# Editing a minibinder against a PAS domain-containing protein

The target is a PAS domain-containing protein from Rhodospirillales bacterium TMPK1.

Target sequence: MQIVRSGLHRTDSKATVAPVHEPESNGLMSRRRKRAEADIRVLLEAWHSLRADGEDVPLWSKFDPVLCFPHLVGHLFVLALEPSGSWRVRLVGSSLRGALTNGAGKLMEEIYPPHVMQIFTPRLAELATKRRPMQIRQASAYDRVLHSLGVVLPFHQGDFLVTRIASATFYLDEFHPAGPLHAMSSEVETPAHDLVE

Starting binder: KKAKEKLEERMENFSPKEKKVMEGLIKFYKEEFHEYKEDGSEEEIKSVLEKMNQDLKFVFNYFSGNDSVEYLSEEDLEELLE

Here is the predicted structure of the unmutated complex.
């Protein structure tokens, strides 16, 4: 049974842990971060533009990243809500790393062990409850170096429930296999331009 | 030339809108490649080419409904980017 909760969430209260460390500056790393931030901004602007008057979440069928953002499709993965309340991976972009690379068609809990799902489950519930995009910054737990930037976009399919999620992840380092998600820390941010009204 | 001919063969049955998307994707990668060509490592340049190839293949498959399209060679990609 899926639990949709209304109320306060404290996902931005991770400040007591050592801060996420940015990688040592060089031109290529700075360029990747700026590109990722720009691409996230484009996706957020598109998400907001797809909302009809009076809607807080846009209709899934209006989102066509292959036509609108073909260079971003490799960064996306798509989740679909099942009647059981579990989320199934529908699409996995070719630029994604780790356990997701073989995840198309599988439930999230079939891809990740329970201790990793303890991180994702409340995040998905918060997304579905607050009905707003999230920005995510992830770092390696070992050296606290910023590893990736991401954005998570909720959608509906004709009723109130959030039933589709498109997530984009942009890696900032040279290619290295990411460690298990429990070895990473992340910060979740509400985008500054999430709601203008 | 040779890479361009391969691309045109693959897009033979694409609509004008689909062809425009493919051309825009290549144009995007020309800009991306120029940024890395000046001061990027060999590994970083290779990474850009791999991503370009993966994106082109994905979009070809999406428009054609066919997932058997082969990757382009590194030489072909570099030719498209010139």
């Amino acid at each position: 049974m899926q639990i949709v909760r209304s109320g306060l969430h404290r996902t931005d209260s991770k400040a007591t842990v050592a801060p996420v460390h940015e990688p040592e500056s060089n031109g290529l790393m700075s360029r990747r971060r700026k590109r990722a931030e720009a691409d996230i901004r484009v996706l957020l602007e598109a998400w907001h533009s797809l909302r009809a008057d009076g809607e807080d979440v846009p209709l899934w069928s209006k989102f066509d990243p292959v036509l609108c953002f073909p260079h971003l499709v490799g960064h996306l993965f798509v989740l679909a809500l099942e009647p059981s309340g579990s989320w199934r991976v529908r699409l996995v972009g070719s630029s994604l790393r780790g356990a997701l690379t073989n995840g198309a068609g599988k439930l999230m809990e079939e891809i990740y062990p329970p201790h990793v799902m303890q991180i994702f489950t409340p995040r998905l519930a918060e997304l579905a409850t607050k009905r707003r995009p999230m920005q995510i910054r992830q770092a390696s737990a070992y050296d606290r170096v910023l590893h990736s930037l991401g954005v998570v976009l909720p959608f509906h399919q004709g009723d109130f429930l959030v039933t589709r999620i498109a997530s984009a992840t942009f890696y900032l380092d040279e290619f290295h296999p990411a460690g298990p998600l429990h070895a990473m820390s992340s910060e979740v941010e509400t985008p500054a331009h999430d709601l203008v009204e | 030339k040779k890479a361009k001919e391969k691309l045109e063969e693959r897009m033979e049955n694409f609509s004008p809108k689909e062809k425009k998307v493919m051309e825009g994707l290549i144009k995007f990668y020309k800009e991306e490649f120029h940024e890395y060509k000046e001061d990027g490592s060999e590994e970083e340049i290779k990474s850009v080419l791999e991503k370009m190839n993966q994106d082109l293949k994905f979009v070809f498959n999406y428009f054609s409904g066919n997932d058997s399209v082969e990757y382009l060679s590194e030489e072909d990609l570099e030719e498209l980017l010139e």

No experiment stands behind these structures or binding outcomes; all are computed predictions.

## Binder helices 2 and 3

The first variant edits the starting binder, our template, with p.Glu35Tyr, p.Asp39Tyr and p.Val59Thr. In a word, the prediction is neutral. Both acids on helix 2 give up salt bridges to target Arg31, and Glu35 also loses target Arg35. In exchange, Tyr35 rests against target Leu28 and Arg31 and hydrogen-bonds to the Gly27 backbone, while binder Glu32 picks up Arg31. Tyr39 and Thr59 only graze the target. Gains may offset losses, and the template stays.

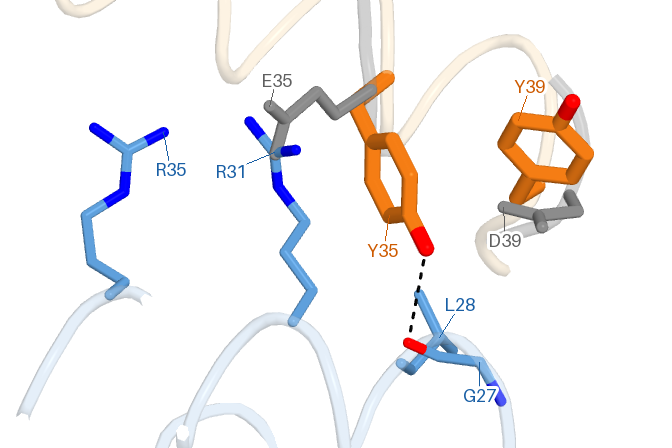
Edits p.Glu35Tyr and p.Asp39Tyr near target Gly27, Leu28, Arg31 and Arg35, with old side chains gray, new ones orange and target residues blue. These views use one predicted model apiece and draw its polar contacts as dashes; the description keeps to bonds found in a majority of the models.

With p.Phe28Glu, p.Lys51Gln and p.Phe63Met, the complex is predicted to be looser than the template's. No reliable pose emerges, so only the old contacts can guide us. Binder Phe28 lies against target Arg35 and His71, Lys51 hydrogen-bonds to the His71 backbone, and Phe63 covers target Val66 and Leu67. Removing both aromatic rings may cost too much packing.

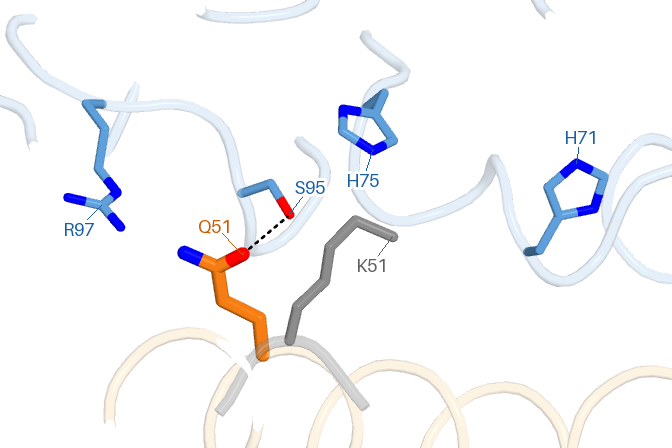
Edit p.Lys51Gln near target His71, His75, Ser95 and Arg97.

The p.Glu44Gln, p.Gln54Glu and p.Tyr62Thr variant is predicted to bind far worse, and its placement is uncertain. In the template, these helix 3 residues respectively form a salt bridge with target Arg32, hydrogen-bond to Ser94 and lean on Val66. Any of those changes could matter.

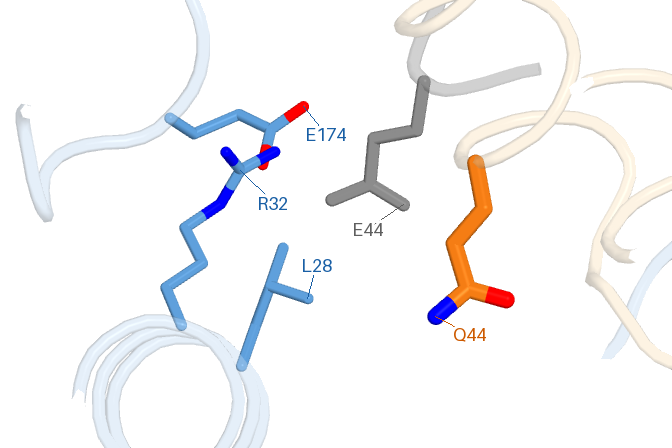
Edit p.Glu44Gln near target Leu28, Arg32 and Glu174.

For p.Val21Ala, p.Glu44Gln and p.Lys51Asn, the one-word forecast is better. The pose shifts. The smaller Ala21 still fits against target Leu67 and Pro70, Asn51 leaves target His71 and His75 for Ser94, and binder Asp55 takes over the Ser94 hydrogen bond from Gln54. Gln44 gives up the Arg32 salt bridge but hydrogen-bonds to the backbone of target Glu174. Removing a negative charge beside that acid plausibly helps, although the same edit did not rescue the previous variant. This becomes the template.

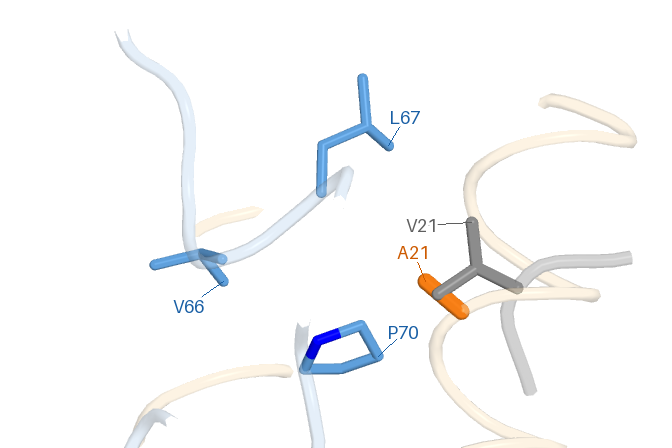
Edit p.Val21Ala near target Val66, Leu67 and Pro70.

## The hydrophobic patch and the arginine-rich helix

The complex bearing p.Asn61Gln and p.Phe63Leu is modelled as looser. Binder position 61 makes no lasting contact either way. Phe63 spans target Val66 and Leu67, whereas leucine only brushes Leu67, so reduced hydrophobic coverage is a possible cause in this template.

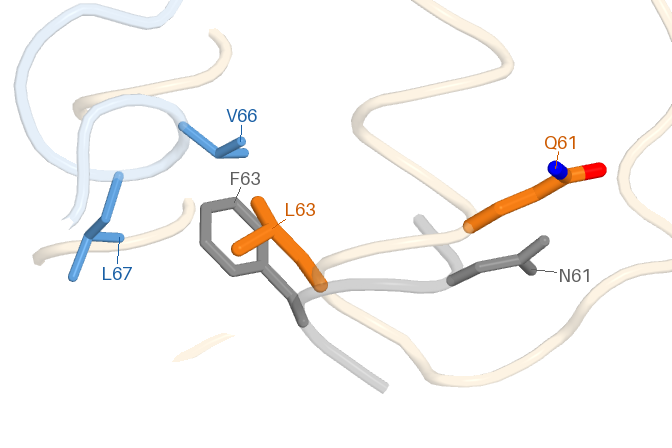
Edits p.Phe63Leu and p.Asn61Gln with target Val66 and Leu67.

The p.Phe28Leu, p.Asp55Met and p.Phe63Met variant is expected to bind far worse and has no dependable pose. It removes the binder's rings from target His71 and from Val66 and Leu67. Methionine also cannot reproduce Asp55's hydrogen bond to target Ser94, so both packing and polar pairing may suffer.

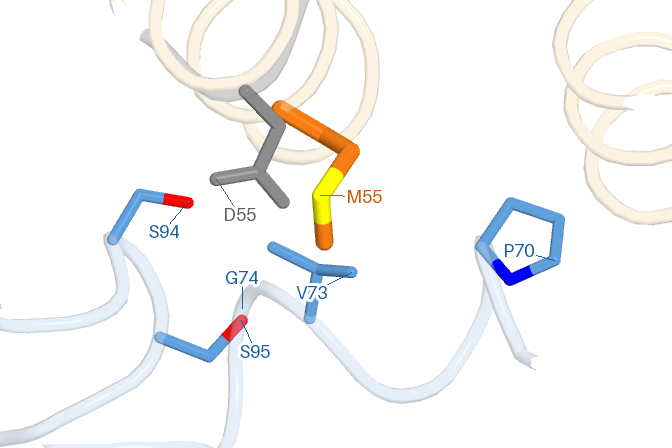
Edit p.Asp55Met near target Pro70, Val73, Gly74 and Ser94.

Summing up p.Glu35Tyr, p.Tyr36Phe and p.Tyr62Ile, the prediction is far worse. The binder cannot be placed with confidence. In the template, Glu35 only skims target Leu28, but Tyr36 hydrogen-bonds to target Arg32 and Tyr62 to Asp64. Neither replacement has a side chain that can make those bonds.

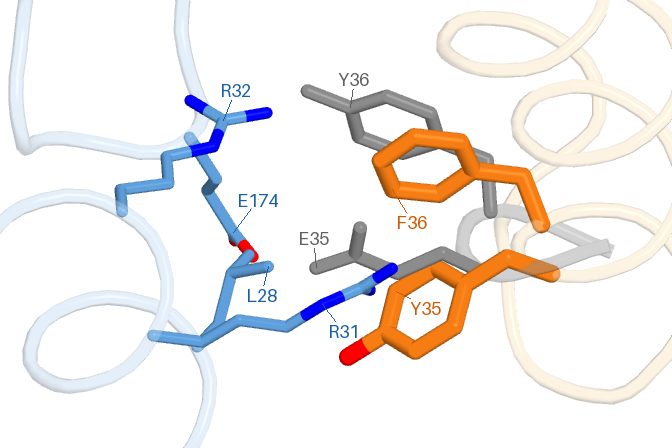
Edits p.Glu35Tyr and p.Tyr36Phe near target Leu28, Arg31, Arg32 and Glu174.

With p.Glu35Gln, p.Tyr36Phe and p.Phe63Ile, the computed complex is far looser. Neither Gln35 nor Phe36 holds a steady contact, so binder position 36 no longer bonds to target Arg32. Ile63 keeps target Leu67 but misses Val66. Weakening these separate patches together may explain the drop.

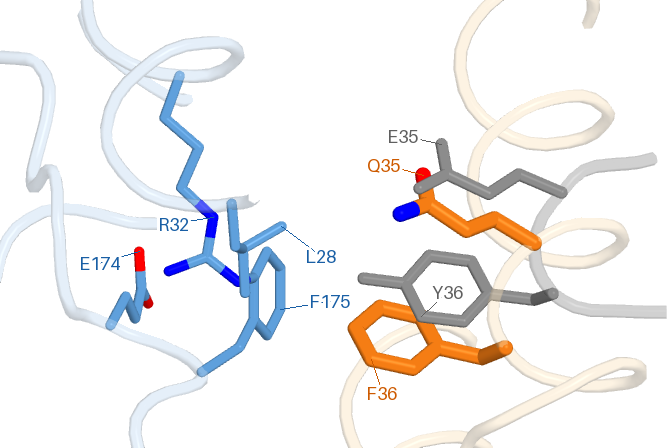
Edits p.Tyr36Phe and p.Glu35Gln near target Leu28, Arg32, Glu174 and Phe175.

The p.Glu18Gln and p.Tyr62Thr variant is predicted to bind far worse. Binder position 18 grazes target Leu67 both before and after. Thr62 still touches target Val66 but loses the packing and hydrogen bond with Asp64. Threonine has a hydroxyl too, but apparently lacks the reach of tyrosine's ring.

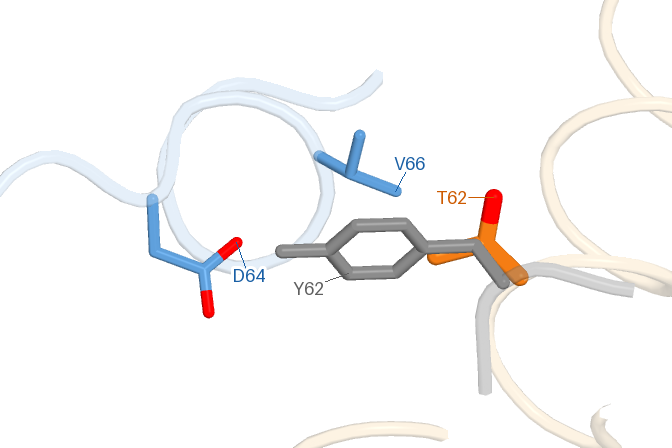
Edit p.Tyr62Thr near target Asp64 and Val66.

In a word, p.Tyr36Asn with p.Asp39Glu is modelled as better. Asn36 barely reaches target Arg32, so the tyrosine's hydrogen bond is evidently dispensable here. Asp39 only skims target Leu28, but glutamate, one carbon longer, forms a salt bridge with target Arg31. That is a plausible source of the gain, though neither edit is tested alone. Both enter the template.

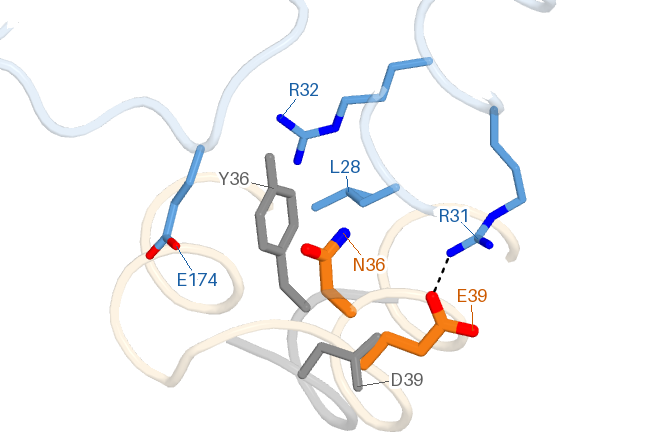
Edits p.Tyr36Asn and p.Asp39Glu near target Leu28, Arg31, Arg32 and Glu174.

## The two ends of binder helix 3

The complex with p.Gln44Met and p.Phe63Val is predicted to be far looser. Met44 keeps target Glu174 and adds Leu28, but the short Val63 drops away from target Val66 and Leu67. Binder Val59 also loses Val66, and Asn51 loses target Ser94. New contacts from binder Glu18 and Tyr62 to Leu67 apparently do not compensate.

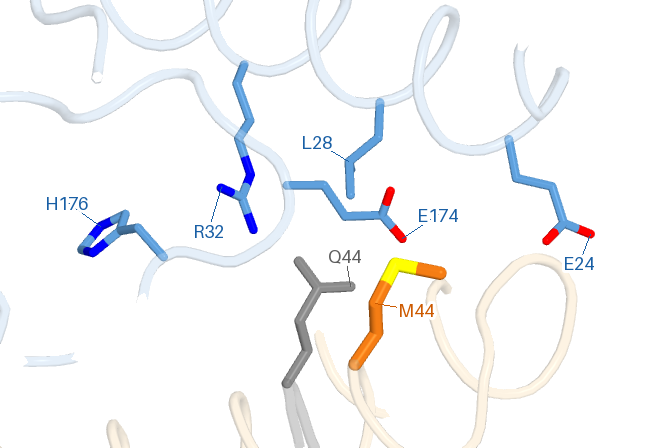
Edit p.Gln44Met near target Leu28, Arg32, Glu174 and His176.

The p.Glu35Lys, p.Tyr62Phe and p.Phe63Ile variant is expected to bind far worse. In this template, Glu35 pairs with target Arg31 and Arg35; lysine, which shares their charge, holds no contact. The pose shifts, Ile63 disengages, and Phe62 leaves target Asp64 for the target's Trp60, Phe63, Pro65 and Leu91. New hydrogen bonds form around target Ser94, but binder Glu32 and Glu39 lose their salt bridges as well.

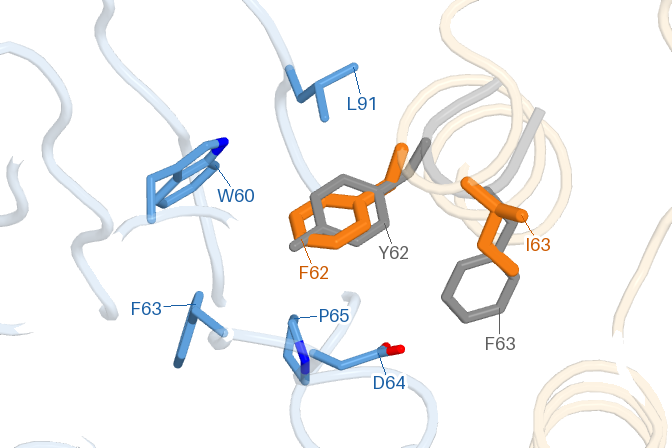
Edits p.Tyr62Phe and p.Phe63Ile, with the old binder laid onto the new pose, near target Trp60, Phe63, Asp64, Pro65 and Leu91.

My one-word summary of the prediction for p.Lys17Glu, p.Glu32Ile and p.Phe63Leu is better. Glu17 settles against target Leu67, which lysine only brushed. Ile32 replaces a salt bridge to target Arg35 with packing, something arginine's long side chain allows, and binder Glu39 gains a hydrogen bond to the target's Leu28 backbone. Leu63 again only grazes Leu67. Since that edit also appears in a weaker variant, the helix 2 changes may be paying for it. All three join the template.

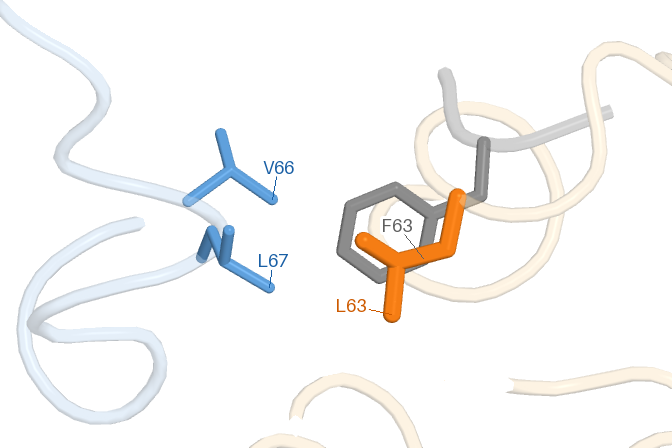
Edit p.Phe63Leu near target Val66 and Leu67.

## The connecting loop and its flanking helices

With p.Met22Val, p.Glu35Asp and p.Ser41Thr, the modelled complex is far looser. Binder position 22 has no steady contact in either form. Asp35 loses target Arg31 and Arg35, while Thr41, in the loop, loses the hydrogen bonds that serine makes to target Glu174. Binder Phe58 also slips off target Val66, suggesting that the disturbance spreads.

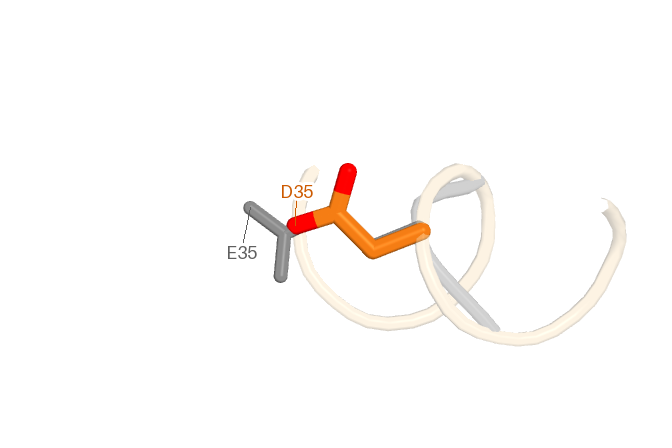
Edit p.Glu35Asp, with the old binder laid onto the new pose and no target residue close enough to draw.

The p.Glu17Ser, p.Asn51Ser and p.Leu63Asn variant is predicted to bind far worse, with no trustworthy pose. In the template, Glu17 and Leu63 lie by target Leu67, and Asn51 rests on target Ser94. Short polar replacements probably cover the hydrophobic Leu67 poorly.

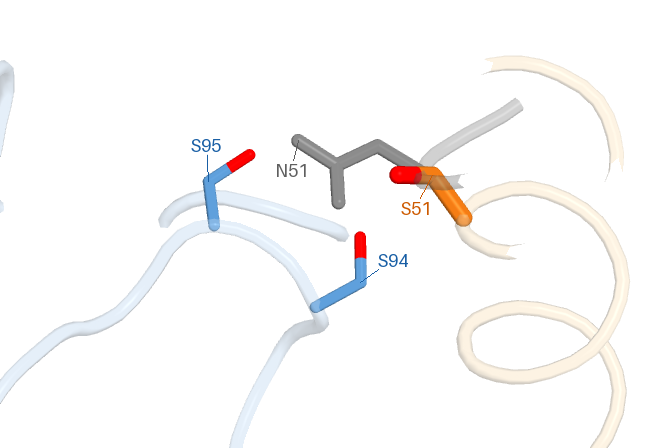
Edit p.Asn51Ser near target Ser94 and Ser95.

For p.Glu35Asp with p.Asn36Leu, the forecast comes down to far worse. This time Asp35 keeps the salt bridges to target Arg31 and Arg35, but not glutamate's packing on Arg31. Leu36 loses asparagine's light touch on target Leu28 and Arg32. Nearby, binder Glu39 loses its bond to the Leu28 backbone, and Ser41 and Gln44 lose contacts with target Glu174. Keeping the charge pairs seems insufficient when the neighboring contacts loosen.

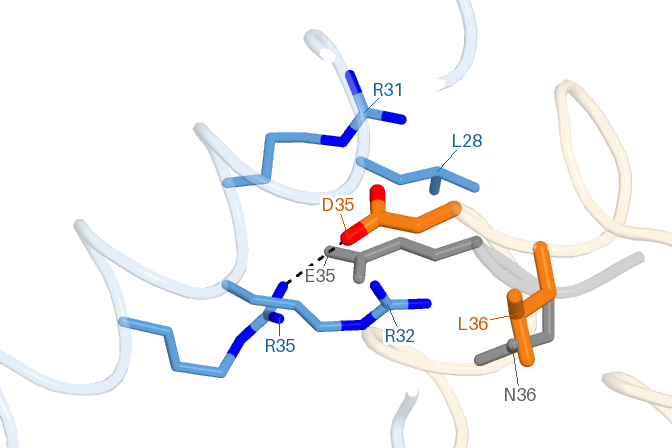
Edits p.Glu35Asp and p.Asn36Leu near target Leu28, Arg31, Arg32 and Arg35.

The complex bearing p.Glu18Leu, p.Gln44Ile and p.Gln54Ser is computed to be far looser, and its geometry is unresolved. In the template, Glu18 skims target Leu67, Gln44 rests on Glu174, and Gln54 touches Ser94 and hydrogen-bonds to Arg97. Isoleucine may suit the acidic Glu174 poorly, and serine may fall short of Arg97.

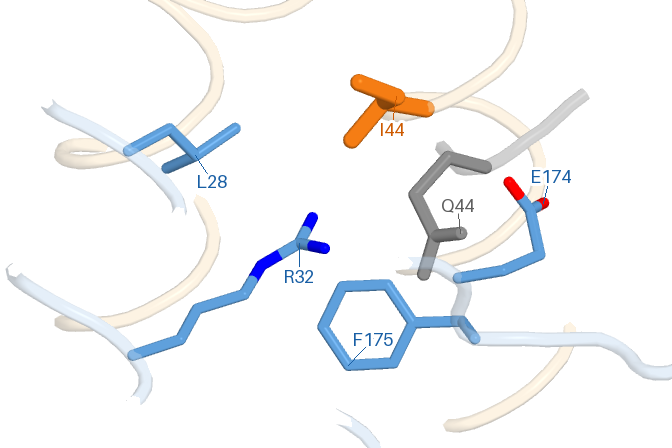
Edit p.Gln44Ile near target Leu28, Arg32, Glu174 and Phe175.

## What the target asks of a binder

The best design carries p.Lys17Glu, p.Val21Ala, p.Glu32Ile, p.Tyr36Asn, p.Asp39Glu, p.Glu44Gln, p.Lys51Asn and p.Phe63Leu. It is predicted to bind far better than the starting binder, with a confidently modelled interface.

Final binder: KKAKEKLEERMENFSPEEKKAMEGLIKFYKEIFHENKEEGSEEQIKSVLENMNQDLKFVFNYLSGNDSVEYLSEEDLEELLE

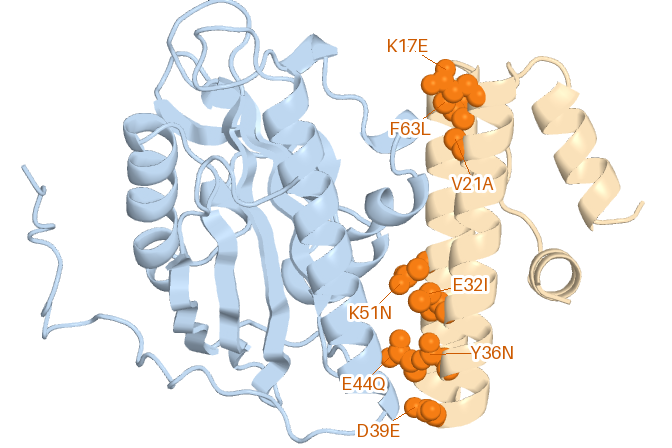
The whole final complex, with the target pale blue, the binder pale orange and side chains that differ from the start as orange spheres.

The predictions favor hydrophobic coverage of target Val66, Leu67, Pro70, Val73 and Leu91, supplied by binder Ala21, Leu25, Phe58 and Val59, with Glu17 also against Leu67 and Phe28 against His71. They favor tyrosine at binder position 62, where it both packs and bonds to target Asp64. Position 63 accepts phenylalanine or, in the right company, leucine.

Facing target Arg31 and Arg35, they favor glutamates at binder positions 35 and 39, with isoleucine at 32 and asparagine at 36. Near target Glu174, they favor the neutral polar Ser41 and Gln44. Binder Asn51, Gln54 and Asp55 provide polar partners around target Ser94 and Arg97.

Because edits always come in groups, the warnings apply to combinations. The predictions disfavor variants that replace binder Phe28 or Tyr62, put lysine or aspartate at 35, place hydrophobic side chains at 44, or use anything tried at 63 other than phenylalanine or leucine.